A small, polar serine sits in the middle of a largely hydrophobic helix face on our target, a Crp/Fnr family transcriptional regulator from Corallincola. Beside that helix lie a patch of leucine and phenylalanine side chains and a stretch of beta sheet.

Here is the target: MTQNEMIELLHSLAVFKDLSHRQHVVLAKYAVIEEIPAGEILISDGVCFDRLSLILAGKVGYYRQERGAAESLVMESYQSYFVGIFGLLFKRSPGVKARVLEPVKMLSLQFEHIAFFEKNEPAIALALYKNISMLCAETILRVINK

And here is our starting design, a minibinder of 64 residues: RERELDIEDFTLEEYKSLILYALAVRFGDTSFARALREGKTFKEIIKEDENSERELEGFARFFL

The predicted pose of the binder on its target:
Amino acid sequence: MTQNEMIELLHSLAVFKDLSHRQHVVLAKYAVIEEIPAGEILISDGVCFDRLSLILAGKVGYYRQERGAAESLVMESYQSYFVGIFGLLFKRSPGVKARVLEPVKMLSLQFEHIAFFEKNEPAIALALYKNISMLCAETILRVINK
Amino acid sequence: RERELDIEDFTLEEYKSLILYALAVRFGDTSFARALREGKTFKEIIKEDENSERELEGFARFFL
């Protein structure tokens, strides 16, 4: 994907709204597209997910590991959901396993680059967290409007 | 009247707290949603519930 194609993709995504062209150019240098086949493990004991990813297509399943028992599926994430929010906020792996259920395409930013933005591009970091919180808050509003 | 989200002047840490509450609601914790339905703002809930971040961290480590 060219840098111009990445900039156009970033412009189309709500998570990157209200940013200047310069800020999109900066983000485009660090954002990557990942395509991961079904069956792959994203999060497990010894398998760290070190990035924040927005699912553009496909599906991820989350499994609770029970002691001495088979894993049980507890959550699915798909288009417009994030992978890696726990790691972003707590800087450690969650206590669940994450597996690709349908081949995923994701837009990803490494945690170390987000931390760099917090120090050196604070307006980008603030907009990123604001836009993530707005997207997550829509889920809350759907629950209270039922 | 539909409730609007008034988050334009949040600090970075307040946005992080809002994300944590949204995760809890998504995974079955409805205390945040109930507070919103009772008319509290996001800022009020975050300020009143400082210990919730530790509880949400414990909850979220099993799901994300």

Every structure and effect we discuss comes from comparing computed models, and none is measured.

The serine is the target's Ser133, and the binder's first helix covers it with Tyr15, Leu18 and Ile19. Further along, binder Arg26 reaches the target's sheet. The second helix meets target Ile144, while the fourth lies against target Phe86 and Phe90. Each step mutates the best design so far and is judged against it.

We begin with R37I, and the predicted effect is negative. Arg37, in the binder's second helix, rests against target Ile144. Isoleucine might seem a natural partner there, but the variant cannot be placed reliably on the target. Perhaps the contact needs arginine's reach, or the helix dislikes branching close to its backbone.

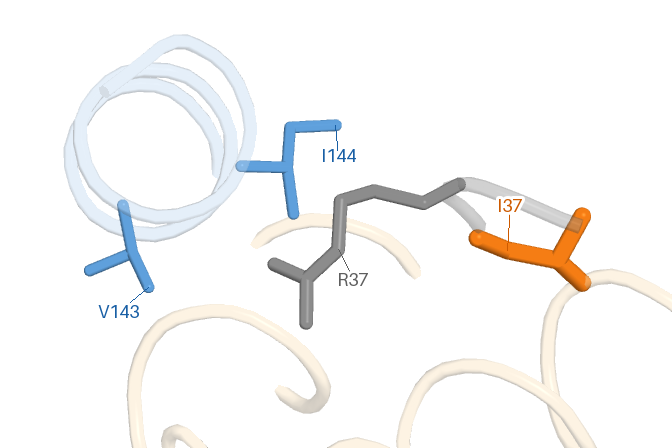
R37I beside target Val143 and Ile144, with the old side chain gray, the new one orange and target residues blue. Throughout, dashed lines are the polar contacts of just the one model drawn; the text goes by what most predictions agree on, which may be fewer bonds.

Next comes L18V/L64Q, whose predicted effect is strongly positive. Val18 keeps the contact with target Ser133 using less bulk. At the binder's tail, Gln64 gives up leucine's packing against target Tyr62 and Phe86 and only grazes Gly95. Binder Ile7 now reaches Ser133, Tyr15 gains a backbone hydrogen bond to it, and Leu23 meets Phe86, although binder Glu57 loses its salt bridge to target Arg92. The first helix may be seating more closely, but we cannot divide the credit. Both mutations carry forward.

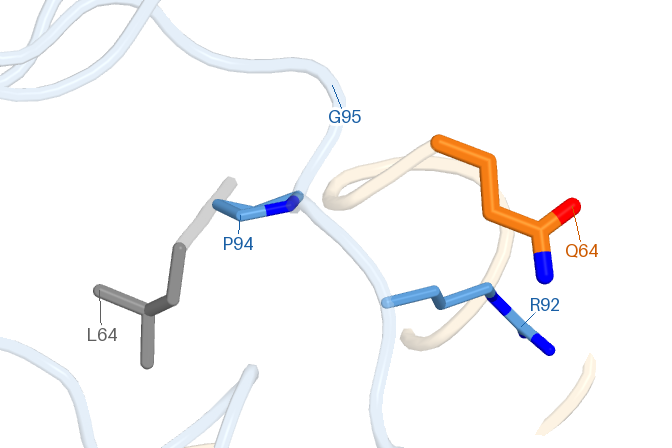
L64Q with target Arg92, Pro94 and Gly95.

For R3K/A60L, the predicted effect is negative. Lys3 preserves arginine's contacts with target Ile144 and Asn145. Leu60 reaches target Phe86, where alanine had no stable partner, but binder Arg61 now sits near target Arg92. Repulsion between those positive charges could outweigh the added packing.

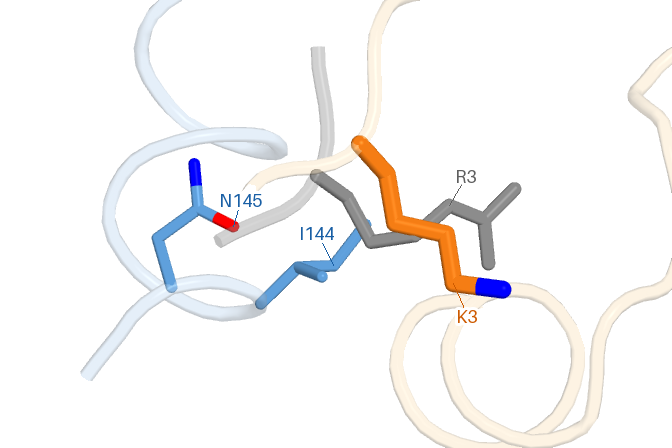
R3K near target Ile144 and Asn145.

V18S has a strongly negative predicted effect. Valine packs against target Ser133, and with serine in its place the binder has no dependable position. A polar target residue need not call for a polar partner: this spot seems to want nonpolar cover.

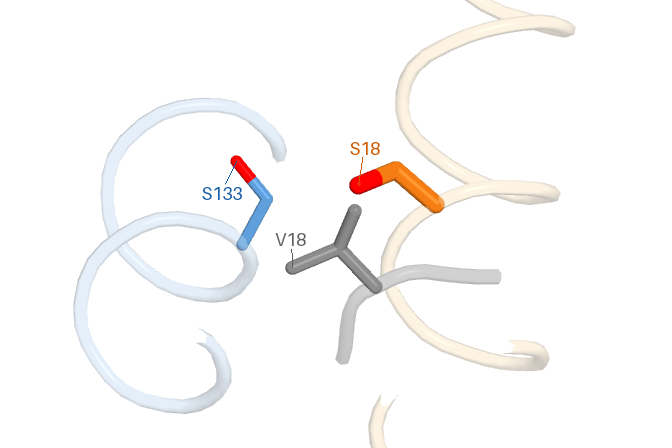
V18S opposite target Ser133.

Now take F42H, in the third helix. The predicted effect is negative, and large. Phe42 lies against target Ile140, whereas the histidine variant yields no trustworthy complex. A smaller, more polar ring is probably a poor match for that hydrophobic surface.

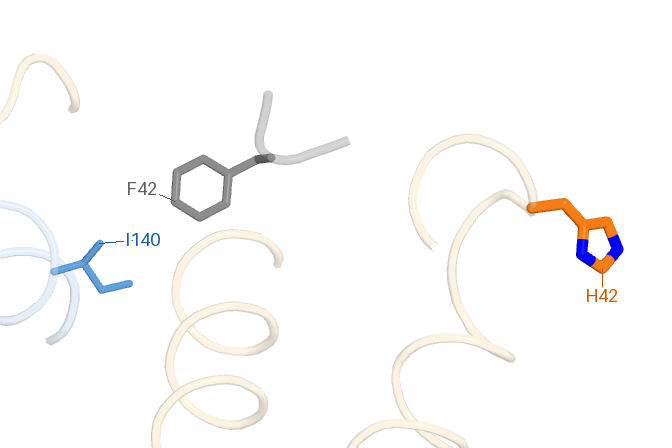
F42H beside target Ile140.

With E8K/T11A, we get a negative predicted effect. Binder Glu8 forms a salt bridge with target Lys130; Lys8 offers only a backbone hydrogen bond and brings a like charge. Position 11 brushes target Leu126 either way, so the charge reversal is the likelier cause, though it is not tested alone.

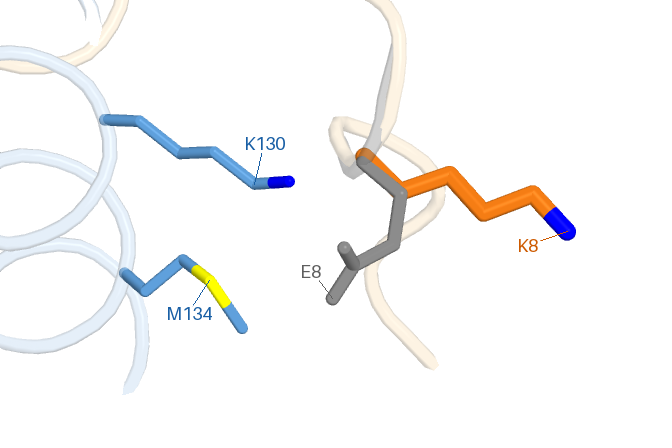
E8K with target Lys130 and Met134.

The next step is Y15T/V18L/L20V/V25Y, and its predicted effect is strongly negative. All four sit in the first helix. Beforehand, Tyr15 spans target Leu126, Tyr129, Lys130 and Ser133, while Val18, Leu20 and Val25 meet target Ser133, Phe90 and Ile140 respectively. Afterwards, the binder's placement is uncertain. Threonine could hardly cover the area of a tyrosine, but any of these mutations may contribute.

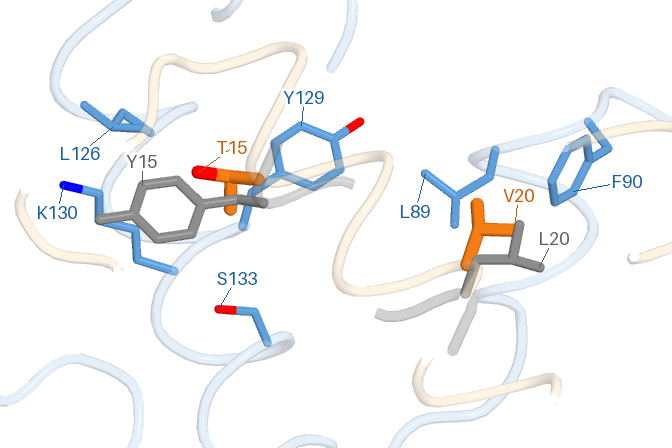
Y15T and L20V among target Leu89, Phe90, Leu126, Tyr129, Lys130 and Ser133.

E2R/D9N/V18L/D29N gives a negative predicted effect. Leu18 still meets target Ser133, and loop positions 9 and 29 have no lasting contact before or after. Arg2 loses glutamate's contact with target Asn145, while binder Arg3 lets go of Ile144 and Asn145, and binder Ile7 leaves Ser133. A loosened opening loop may be the cost, whichever mutation causes it.

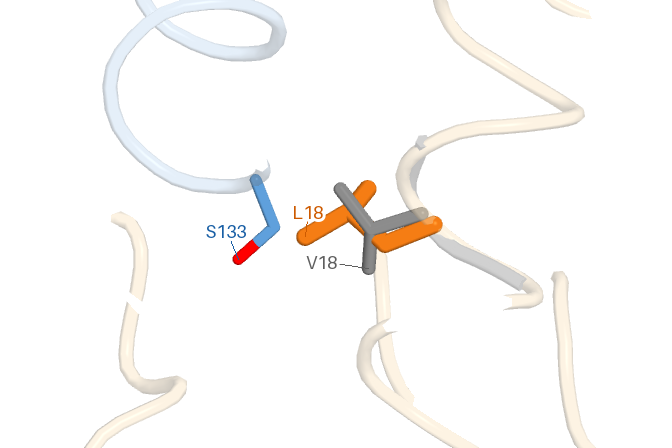
V18L facing target Ser133.

What about F62G? The predicted effect is negative. In the fourth helix, Phe62 packs against target Val96, and glycine leaves nothing to make that contact. Binder Phe63 takes over at Val96, apparently without making up the difference. Glycine's flexibility may also weaken the helix.

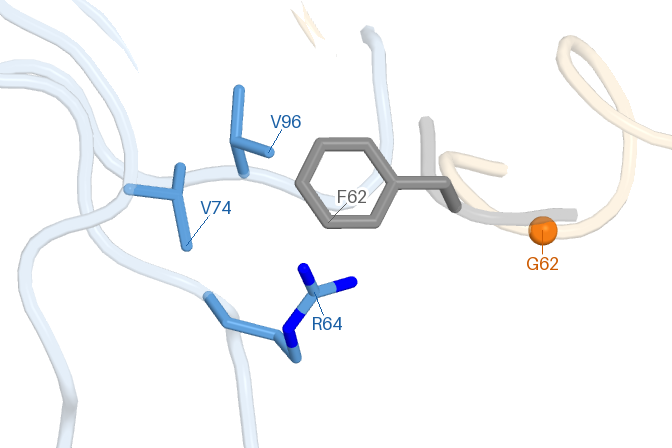
F62G with target Arg64, Val74 and Val96.

For E2D/R26N, the predicted effect comes out negative. Arg26 lies along target Met75, Tyr81 and Thr139, and hydrogen bonds to Ser77 and the backbone of Glu76. Asparagine can form hydrogen bonds too, but it is much shorter and only skims Met75. Lost reach is a plausible explanation, although Asp2 also drops the contact with target Asn145.

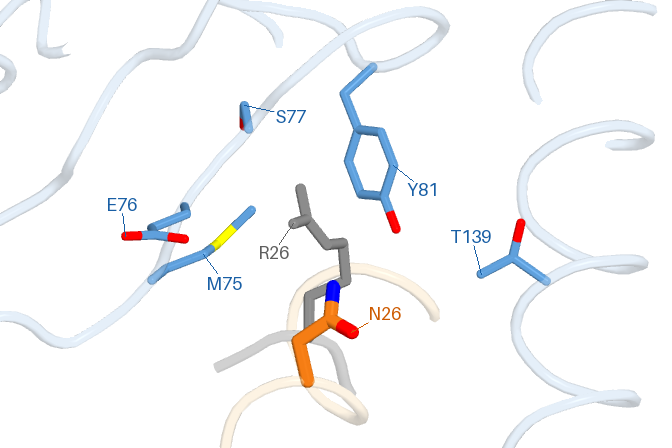
R26N beside target Met75, Glu76, Ser77, Tyr81 and Thr139.

We move to E2R/R3K/L12V/E53R, where the predicted effect is positive. Leu12 touches target Ala125 and Tyr129; Val12 keeps Tyr129 and shifts to Leu126. The other three new residues have no stable target contact, so positions 2 and 3 give up their hold near target Asn145. Elsewhere, binder Phe42 gains target Leu141 and binder Ala60 gains Phe90, while Arg26 loses its bond to Ser77. These mixed changes do not single out a cause. This becomes the best design so far.

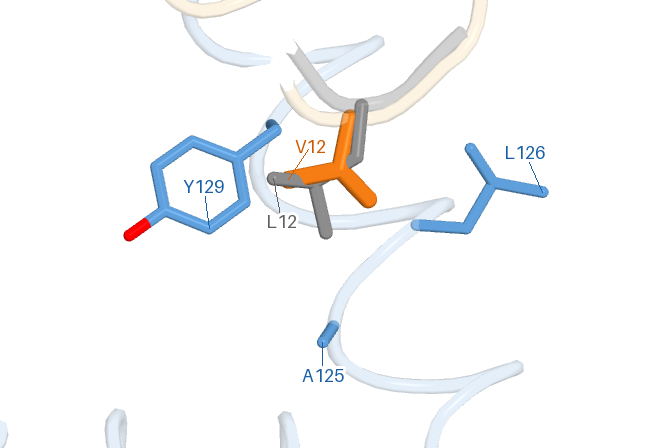
L12V with target Ala125, Leu126 and Tyr129.

T11V follows, with a strongly negative predicted effect. Thr11 only grazes target Leu126, yet the valine variant has no reliable placement, so the contacts do not explain this. Threonine sits just before the first helix, and its hydroxyl may cap that helix. That would also fit the earlier loss with E8K/T11A.

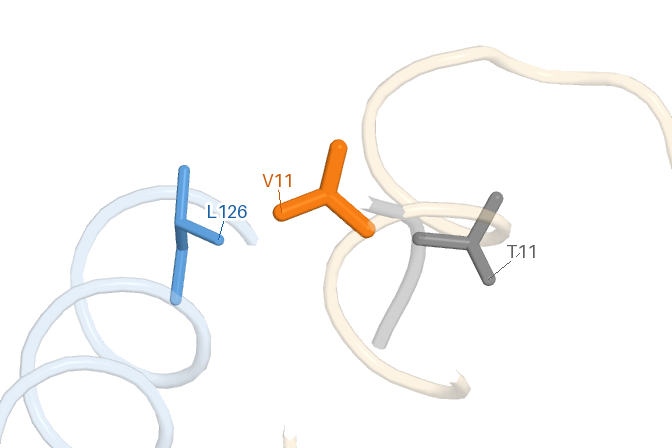
T11V near target Leu126.

With L20I/F62G, the predicted effect is essentially neutral. Ile20 keeps leucine's contact with target Phe90 and adds Leu89, while binder Tyr15 loses its backbone bond to Ser133 and binder Leu23 leaves Phe86. Phe62 has no regular target partner by now, which may be why glycine seems more tolerable here. Neither mutation is kept.

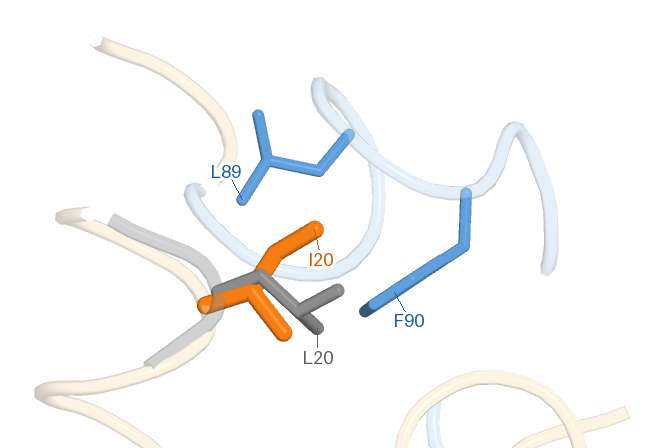
L20I against target Leu89 and Phe90.

F42L produces a large negative predicted effect. Phe42 now spans target Ala137 and Leu141, whereas leucine just brushes Ala137. Taken with the histidine result, this suggests that the position needs both the size and the nonpolar character of phenylalanine.

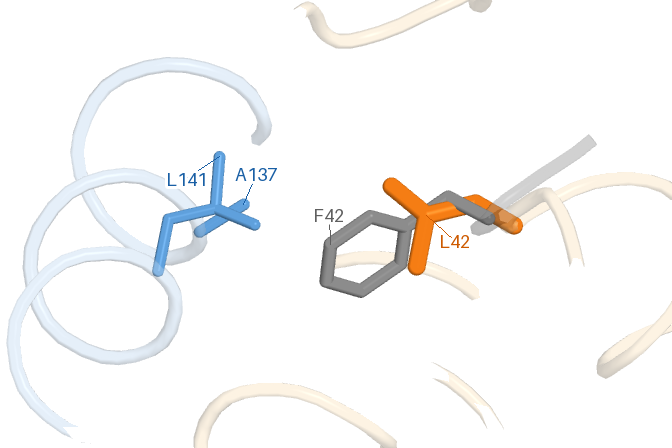
F42L beside target Ala137 and Leu141.

Now I7L, in the opening loop: the predicted effect is positive. Both isomers pack against target Ser133 and Met134. Around them, binder Leu5 regains target Leu141 and Arg26 recovers its hydrogen bond to Ser77, though Tyr15 loses its backbone bond to Ser133. Moving the branch away from the backbone may let the loop settle more comfortably. Leu7 joins the best design so far.

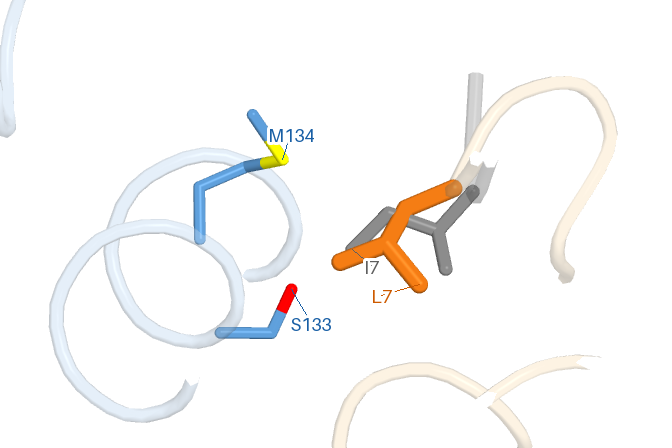
I7L with target Ser133 and Met134.

For A60L alone, the predicted effect is strongly negative. Alanine already touches target Phe90, and leucine finds no additional partner. Meanwhile, binder Gln64 loses a backbone hydrogen bond to target Arg92. Extra bulk may displace the end of the fourth helix, consistent with the loss for R3K/A60L.

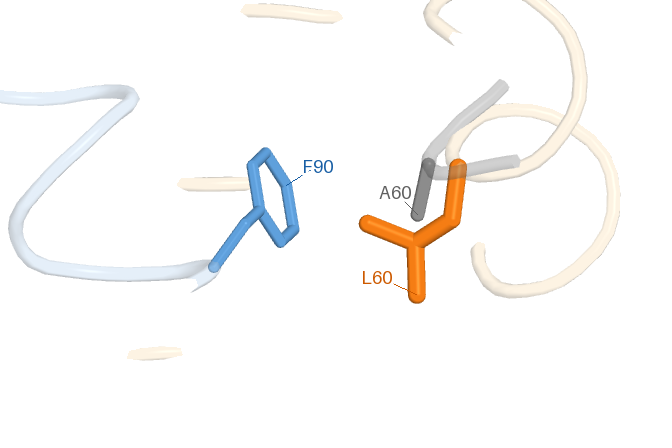
A60L next to target Phe90.

R2K/F10V/V12F/V25A has a strongly negative predicted effect. Arg2 and Phe10 make only glancing contacts, but Val12 fits against target Leu126 and Tyr129, and Val25 against Ile140. The variant gives no credible arrangement to inspect. Crowding at position 12 and lost packing at 25 are both possible, as is a disturbed binder fold.

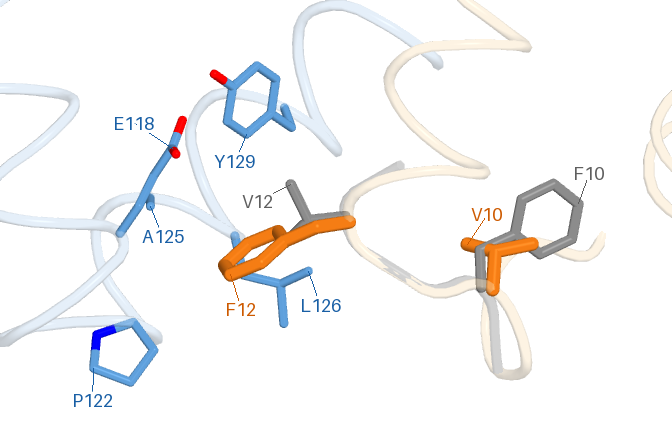
V12F and F10V near target Glu118, Pro122, Ala125, Leu126 and Tyr129.

Consider E8P/Y15W/L36F/R37E. Its predicted effect is negative by a wide margin. Proline removes the charge that pairs with target Lys130, tryptophan enlarges the ring lying over target Tyr129, and the second helix changes where it meets target Leu141 and Ile144. The complex is too uncertain to show new contacts, and we cannot blame any one mutation.

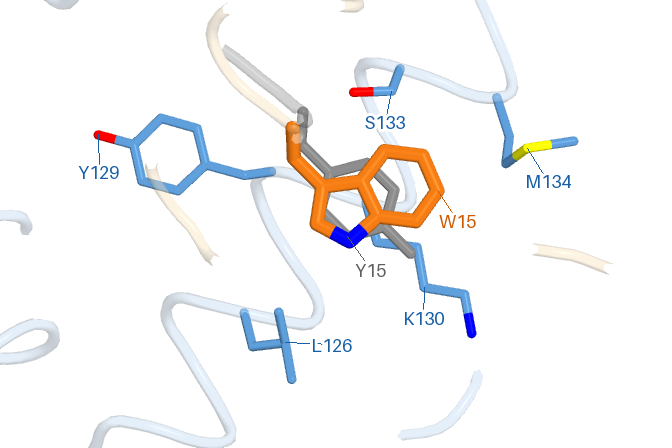
Y15W among target Leu126, Tyr129, Lys130, Ser133 and Met134.

The best design overall carries E2R/R3K/I7L/L12V/L18V/E53R/L64Q, and it is predicted to be far better than the start, with a confidently modelled interface.

Here is its sequence: RRKELDLEDFTVEEYKSVILYALAVRFGDTSFARALREGKTFKEIIKEDENSRRELEGFARFFQ

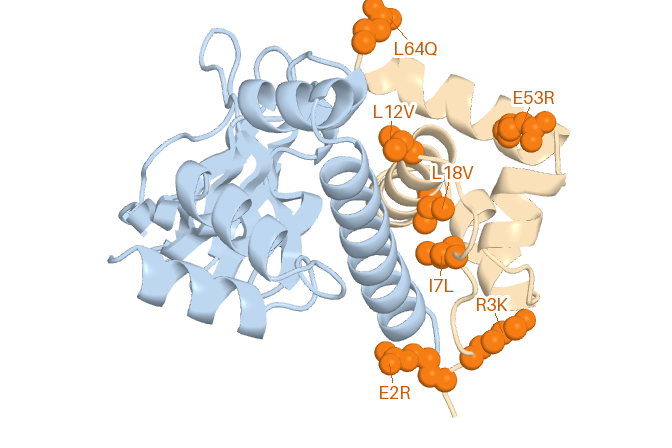
The whole final complex, with the target pale blue, the binder pale orange and side chains that differ from the start as orange spheres.

So what does this target want? The predictions favor close, mostly nonpolar cover around its Ser133, supplied by binder Leu7, Tyr15, Val18 and Ile19. Along the same target helix, they favor a compact Val12 against Leu126 and Tyr129, and the full ring of Phe42 against Ala137 and Leu141. Binder Leu20, Leu23 and Phe63 cover the patch around target Phe86 and Phe90, with a small Ala60 alongside.

At the edges, the favored design uses charged side chains: binder Glu8 pairs with target Lys130, Lys16 with target Glu118, and Arg26 reaches target Glu76 and Ser77, while Arg37 rests on target Ile144. Single mutations support the choices at binder positions 7, 11, 18, 37, 42 and 60; the others rest on modelled contacts or combined mutations.

The predictions argue against serine at binder position 18, a smaller or more polar residue at 42, bulk at 60, isoleucine at 37 and removing the hydroxyl at 11. More tentatively, they also discourage reversing the charge at 8, resizing Tyr15 or shortening Arg26.